# Fitting a nanobody to a helical patch on a TetR family regulator

A surface that mixes aromatic and sulfur-containing side chains with charged groups and exposed backbone poses an awkward chemical problem. A binder has to cover the nonpolar parts while giving any polar group it buries a substitute for water. The site addressed here, a largely helical patch on a TetR family transcriptional regulator from Actinomycetota, was of this kind.

Target sequence: MATSPTDRPLGPTRLPPPADPPTGAAVTSERLLQAAHELLHERGGGAVSVSDLCTRAGANVAMVKYCFGSKDGLYDALVERVVGSFQADLAQLDELALPPRATMERHVGGIARNFLRFPYLSSLLNERLRRADPETVARLSEAFALPTRAWHARLLESGAAAGAFRQVDPTFFFFSVIGICEFLFSARSWLEQTFDERLSGDLVERFVAHTTRMVLDGIGPERPDVLGSR

Starting nanobody: QLQLVESGGGLVQAGGSMRLSCAASGSIRNYAMGWHRQAPGKQRELVAAIAGEDTYYDDSVKGRFTISRDNTKNTVYLQMNSLKVEDTAVYYCARVNRKFSGPKEYWGQGTQVTVSS

A model of the two together, with the target as the first chain:
Amino acid sequence: MATSPTDRPLGPTRLPPPADPPTGAAVTSERLLQAAHELLHERGGGAVSVSDLCTRAGANVAMVKYCFGSKDGLYDALVERVVGSFQADLAQLDELALPPRATMERHVGGIARNFLRFPYLSSLLNERLRRADPETVARLSEAFALPTRAWHARLLESGAAAGAFRQVDPTFFFFSVIGICEFLFSARSWLEQTFDERLSGDLVERFVAHTTRMVLDGIGPERPDVLGSR
Amino acid sequence: QLQLVESGGGLVQAGGSMRLSCAASGSIRNYAMGWHRQAPGKQRELVAAIAGEDTYYDDSVKGRFTISRDNTKNTVYLQMNSLKVEDTAVYYCARVNRKFSGPKEYWGQGTQVTVSS
Repeated sequence: MATSPTDRPLGPTRLPPPADPPTGAAVTSERLLQAAHELLHERGGGAVSVSDLCTRAGANVAMVKYCFGSKDGLYDALVERVVGSFQADLAQLDELALPPRATMERHVGGIARNFLRFPYLSSLLNERLRRADPETVARLSEAFALPTRAWHARLLESGAAAGAFRQVDPTFFFFSVIGICEFLFSARSWLEQTFDERLSGDLVERFVAHTTRMVLDGIGPERPDVLGSR
Repeated sequence: QLQLVESGGGLVQAGGSMRLSCAASGSIRNYAMGWHRQAPGKQRELVAAIAGEDTYYDDSVKGRFTISRDNTKNTVYLQMNSLKVEDTAVYYCARVNRKFSGPKEYWGQGTQVTVSS
């Protein structure tokens, strides 16, 4: 074996599959979504033309408008597919019924690995939220931010009740945990060009361990003052 | 409940022309509309589509088929010229609901087009 799984080079993965097998125009829409995922991953969230999308997907340019109405509609569908898989991950984590600290450990690692898989997500979502109409903003908020913050609130409350966590504002936690997990991937040029580190499976595992410790130490029970203990 | 009813199919000789109509029981304004076809033993394929003022045609029919719409009659048309035997298929009208998990298509029951040599 040439490398361990944690040492392999990292590239774009497959987009999470739809709930039902696609038929008709949905076959072409799946190819367009996969093409968008691949191109956005390759370009670090940079601009992708409709022409490039269609060339990668093997689709006619008019199919973007037919399937999605616009490039914005395609990106909205991509975002919803991606964040839908994050919600599925949360539901699976709930089913494990782990203690609060263990649940948070898995969650932080999952967030970091999700931003490895979808490094374009924050940029795409934030750009869309700045200019989208209120209905689209509400839809994106209901697909991701609101259920995720609610999930955080429940975990933080149960952990505080069990003595595992201090009191933590779930709104600030939502931004903090996403920010700490995401920034390495959105700032990949600093990592690779300035700090001369390769983005690899081994590096990602070390990063996950680091950020998990920072988060858990930060939200853990309040420690007595050192002078007060004596 | 949306209903789409295709009409205008039938038998035609190669080289001939035929016009299909698709009457919708509800509004087609602001929706993409498409014509699909399914030949025996093959998958249903998109033949022509119209979304706003933009049109799409499969390469096999480009230059021979024309899609059009009348939003006031909630009707979509497919003008088929220079018909070939390989155009023989059941033709289906679809209205595309561009929903959040991807497009969902409402289908008609289809109309048979048979092109004889």

Every structure, contact and change in binding described here was a computational estimate, not a measurement. Residues are numbered sequentially along each chain, without an antibody numbering scheme.

In the starting model, the target's Tyr66 was surrounded by nanobody residues Ala32, Leu46, Ala49 and Val96 and hydrogen-bonded to the nanobody's His36 and Glu105. Among the binding loops, CDR2 lay against target Asn60, Met63 and Lys65, while CDR3 reached target Ala25, Ser29 and Cys67 through Gly69. At each step a script made one mutation in the current lead, the best design up to that point.

## The middle of CDR3

Introduced into the starting design, S101M produced a predicted loss in binding. The nanobody's Ser101 had only grazed target Glu80 and Arg81, and with methionine there the complex could not be modelled reliably. A longer, nonpolar side chain may have suited those charged neighbours poorly, although no contacts were available to support that reading. Serine was kept.

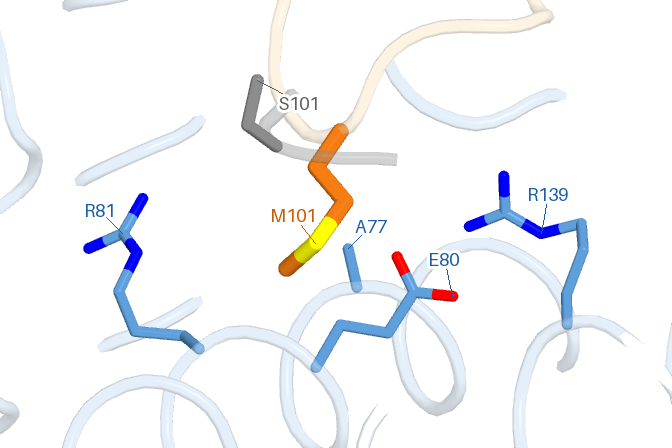
S101M laid onto the earlier design's pose, with the old side chain in gray, the new one in orange, and target Ala77, Glu80, Arg81 and Arg139 in blue. In every panel, a dashed line is a polar contact in that particular model; the description keeps to bonds found in a majority of the models.

## CDR2 beside the target's Lys65

The next step introduced D54W, and what came out was a predicted improvement in binding. The nanobody's Asp54 had rested against target Lys65 and formed a salt bridge with it. Tryptophan gave up that charge pair but spread across target Ala62, Lys65 and Tyr66. A broad ring lying on a methyl group, a lysine's hydrocarbon stem and another aromatic plausibly offered more than a salt bridge competing with water.

Elsewhere, nanobody His36 gained packing against target Tyr66, nanobody Phe100 reached target Asp76, and nanobody Tyr56 exchanged its contact with target Met63 for a hydrogen bond to Asn60. The nanobody's Ala51 lost touch with target Lys65. The D54W variant became the current lead.

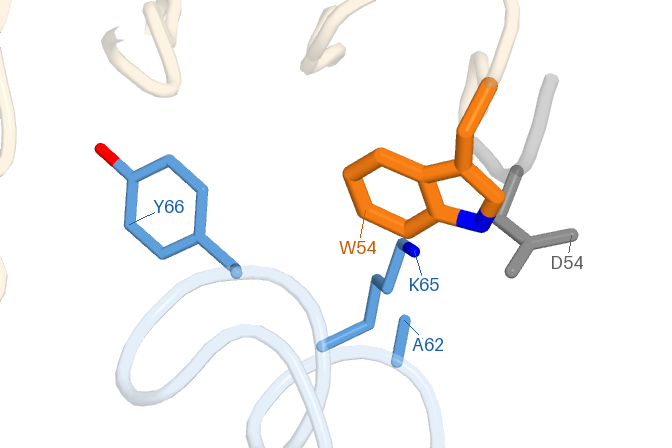
D54W with target Ala62, Lys65 and Tyr66.

Applied to the current lead, W54E strongly disfavored predicted binding. It removed the ring that had covered target Ala62, Lys65 and Tyr66, and no dependable binding mode emerged. Restoring a negative charge near the lysine apparently could not replace that packing. Since the original aspartate had supported a bound model, charge alone was unlikely to be the whole explanation. Trp54 stayed.

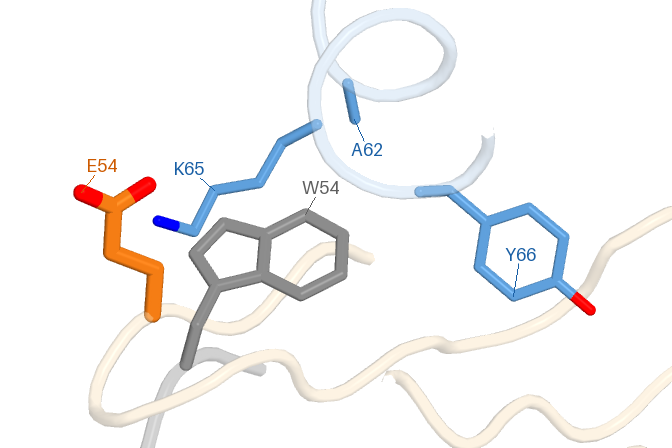
W54E with target Ala62, Lys65 and Tyr66.

## Around the target's Tyr66 and the adjoining backbone

Compared with the current lead, the A32L variant was expected to bind more weakly. Leucine at this CDR1 position touched target Tyr66, just as alanine had. However, nanobody Trp54 lost its own contact with that tyrosine, nanobody Tyr56 lost its hydrogen bond to target Asn60, and nanobody Pro103 came away from target Phe68. The added bulk seemed to unsettle other contacts without finding a new partner, and Ala32 was retained.

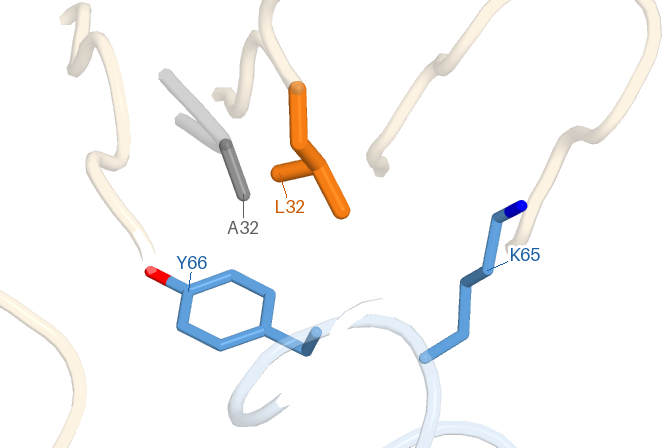
A32L with target Lys65 and Tyr66.

When R98I was applied, the modelled hold on the target weakened. Arg98 in CDR3 had hydrogen-bonded to the backbone of target Lys65 and Tyr66 while lying along Cys67, Phe68 and Gly69. Isoleucine kept only the contacts with Cys67 and Phe68, and the bond from nanobody Tyr56 to target Asn60 also disappeared. A hydrocarbon side chain cannot hydrogen-bond to backbone, which probably contributed to the loss. The mutation was dropped.

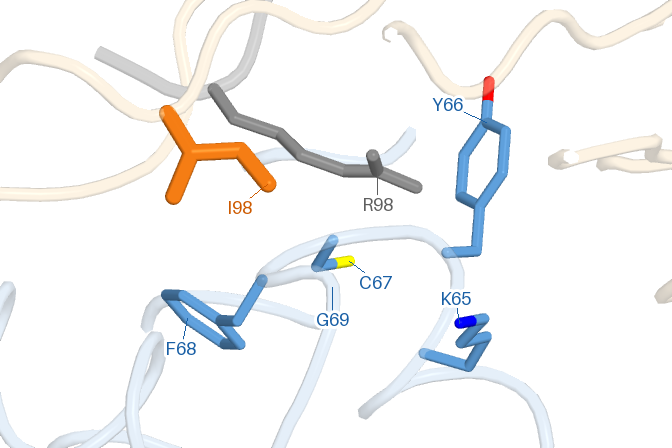
R98I with target Lys65, Tyr66, Cys67, Phe68 and Gly69.

Introduced into the current lead, G34W produced a large loss in computed binding. Gly34 in CDR1 had been at the very limit of contact with target Tyr66, and the tryptophan variant could not be placed on the target with confidence. The likeliest reading was that there was too little room beside the tyrosine for so large a ring. Glycine remained.

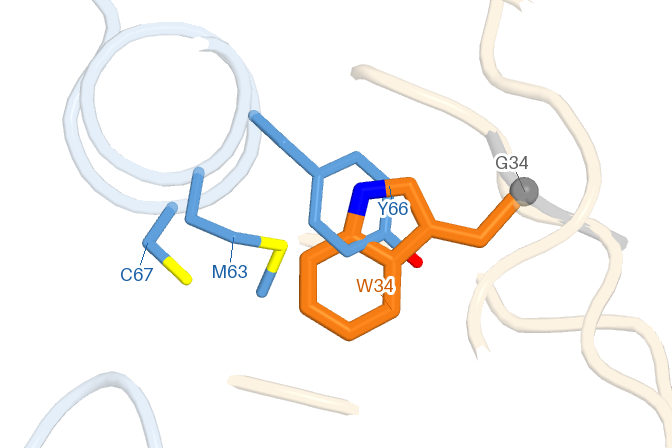
G34W laid onto the earlier design's pose, with target Met63, Tyr66 and Cys67.

Introducing A94R gave a steep decline in predicted binding. Ala94, at the base of CDR3, had likewise only brushed target Tyr66, and arginine left the arrangement of the complex uncertain. Its length, the cost of burying its charge, or both could have been responsible. The current lead was unchanged.

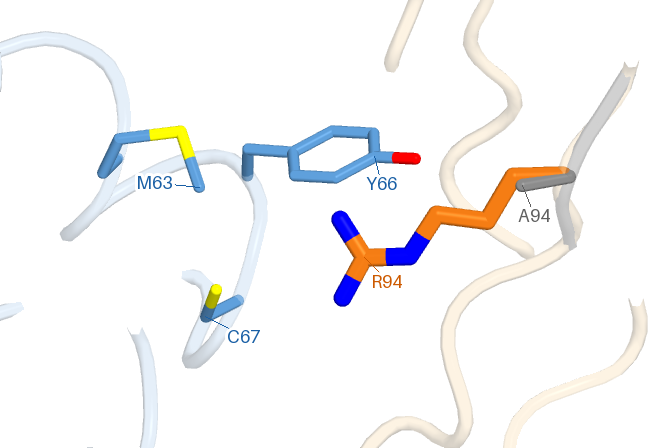
A94R laid onto the earlier design's pose, with target Met63, Tyr66 and Cys67.

## CDR2 beside the target's Asn60

Applied to the current lead, Y56E was computed to disfavor binding heavily. The nanobody's Tyr56 had hydrogen-bonded to target Asn60 and leaned against both Asn60 and Ala62, whereas the glutamate variant yielded no trustworthy complex. Glutamate can accept hydrogen bonds, but it brings a charge and lacks a flat packing face, so it was probably a poor stand-in. It was not carried forward.

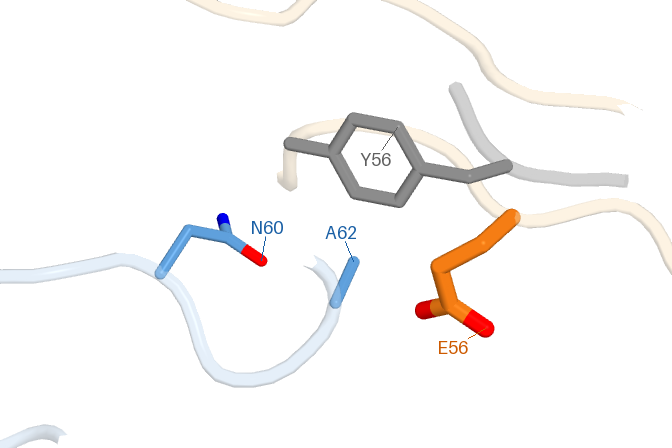
Y56E with target Asn60 and Ala62.

The Y56L variant was expected to bind far more weakly than the current lead. Here too the model settled on no convincing position for the nanobody. With both a charged and a nonpolar replacement faring badly, the target's Asn60 and Ala62 appeared to prefer tyrosine's combination of ring and hydroxyl, though neither step separated those two features. Tyr56 was kept.

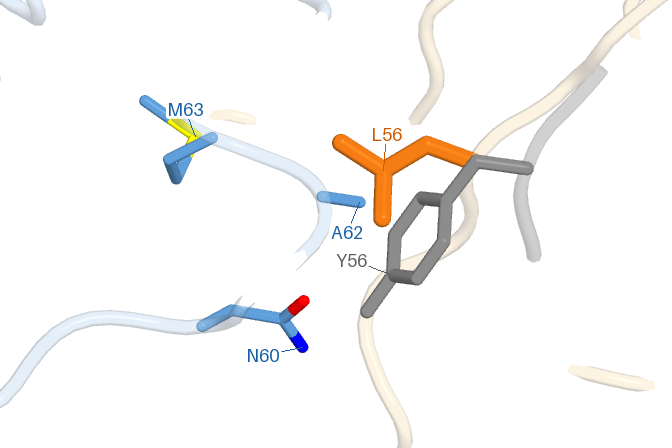
Y56L with target Asn60, Ala62 and Met63.

## CDR1 and CDR3 along the target's Lys65 to Gly69

When A32Y was applied, predicted binding weakened sharply. Tyrosine reached target Lys65 as well as the Tyr66 that alanine had touched. Meanwhile, nanobody Trp54 lost its packing against target Tyr66, and nanobody Arg98 lost its hydrogen bond to that residue's backbone. Together with the leucine result, this suggested a penalty that grew with side-chain size at position 32. Alanine again stayed.

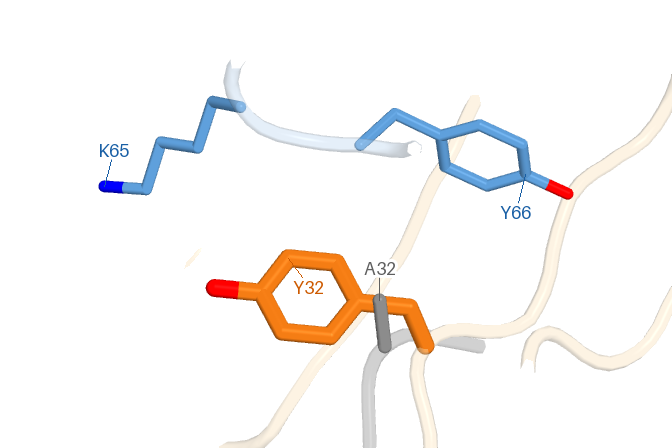
A32Y with target Lys65 and Tyr66.

Introduced into the current lead, R98H produced a predicted gain in binding. Histidine preserved arginine's hydrogen bonds to the backbone of target Lys65 and Tyr66 and added one to the backbone of Gly69. It still lay against target Phe68 and Gly69, though no longer Cys67. Set beside the isoleucine result, this suggested that the position rewarded hydrogen bonding to backbone, which a compact ring could supply with less flexibility to lose than arginine.

In the nanobody framework, His36 and Arg44 picked up contacts with target Ala25 and Gly24, respectively, while Pro103 in CDR3 withdrew from target Ser29, Cys67 and Phe68. D54W/R98H became the current lead.

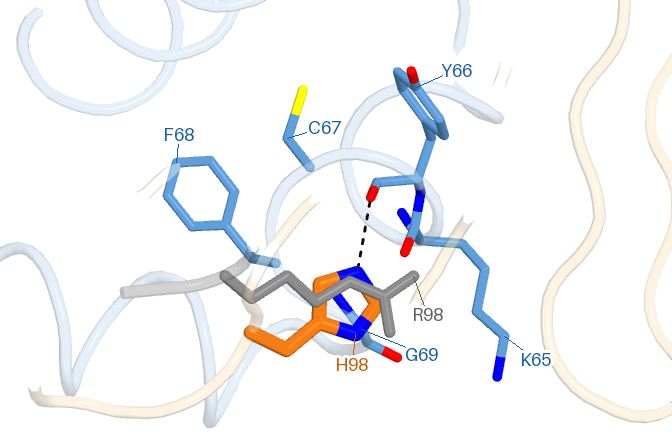
R98H with target Lys65, Tyr66, Cys67, Phe68 and Gly69.

## CDR3 from the target's Ala26 to Glu80

Introducing E105Y brought an improvement in computed binding. Both the old glutamate and the new tyrosine sat against target Ala26, so the direct contacts did not explain the gain, although an uncharged ring may have been a better neighbour for a methyl group.

More changed along the loop. Nanobody Phe100 formed a backbone-to-backbone hydrogen bond with target Ala77, nanobody Ser101 settled against target Glu80, and nanobody Pro103 returned to target Ser29. These gains may have outweighed the losses, in which nanobody Arg44 left target Gly24, nanobody Val96 left target Cys67, and nanobody His98 gave up its bond to target Gly69. D54W/R98H/E105Y became the current lead.

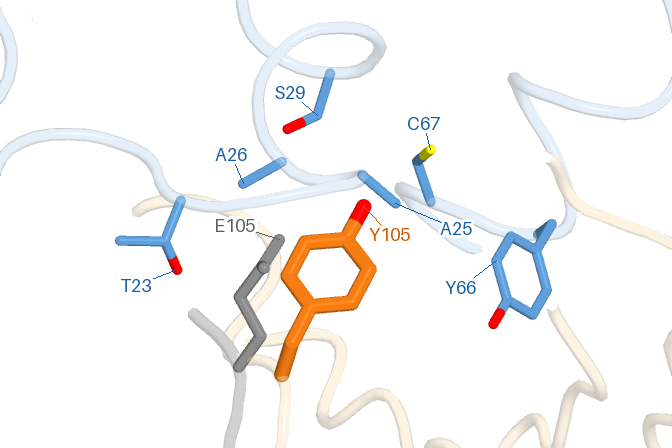
E105Y with target Thr23, Ala25, Ala26, Ser29, Tyr66 and Cys67.

Applied to the current lead, G102A strongly disfavored modelled binding. Glycine had skimmed target Phe68 and Ala77, and alanine made similarly faint contact with target Glu30 and Arg81. The backbone of nanobody Lys99 gained a hydrogen bond to target Arg139, but nanobody Phe100 lost its backbone bond to target Ala77 and its packing against Asp76 and Glu80. Glycine allows backbone angles that are costly for alanine, so the added methyl group may have reshaped the loop. Gly102 was retained.

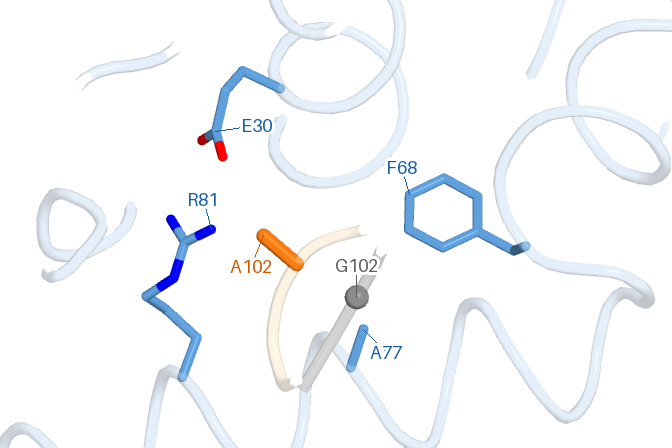
G102A with target Glu30, Phe68, Ala77 and Arg81.

When S101G was applied, binding was predicted to weaken. Serine's packing against target Glu80 gave way to a hydrogen bond from the glycine backbone to the same residue. Farther off, nanobody Tyr56 and Trp107 lost their packing against target Asn60 and Ala25, respectively. A second consecutive glycine may have loosened the loop, but the local contacts did not account for those distant changes. Ser101 stayed.

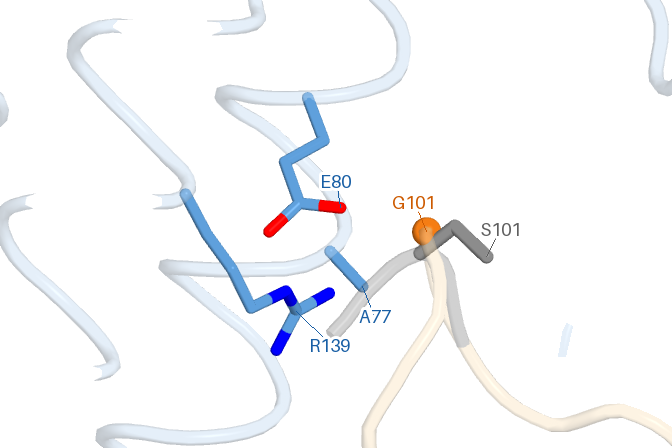
S101G with target Ala77, Glu80 and Arg139.

## The interface as a whole

The best design overall was D54W/R98H/E105Y. It was predicted to bind far better than the starting nanobody, and its interface was modelled with moderate confidence.

Final nanobody: QLQLVESGGGLVQAGGSMRLSCAASGSIRNYAMGWHRQAPGKQRELVAAIAGEWTYYDDSVKGRFTISRDNTKNTVYLQMNSLKVEDTAVYYCARVNHKFSGPKYYWGQGTQVTVSS

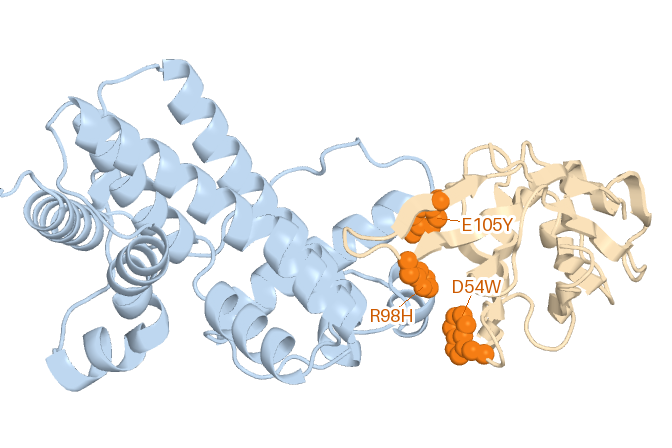
The whole final complex, with the target in pale blue, the nanobody in pale orange, and the side chains changed by D54W/R98H/E105Y as orange spheres.

The predictions favored a close-fitting pocket for the target's Tyr66, lined by nanobody Ala32, Leu46, Ala49 and Val96, with His36 supplying a hydrogen bond. Beside it they favored aromatics in CDR2: Trp54 across target Ala62, Lys65 and Tyr66, and Tyr56 against target Asn60 and Ala62. Nanobody position 98 did best with a side chain able to hydrogen-bond to the target's backbone, histidine ahead of arginine, and position 105 with tyrosine rather than glutamate beside target Ala26.

They also favored keeping Ser101 and Gly102 in CDR3. In that setting the nanobody's Phe100 lay against target Asp76, Glu80, Arg139 and Leu140 and bonded through its backbone to target Ala77. The changes they disfavored in the nanobody were added bulk at positions 32, 34 and 94, an acidic residue at 54, glutamate or leucine at 56, a purely nonpolar isoleucine at 98, methionine or glycine at 101, and even one added methyl group at 102.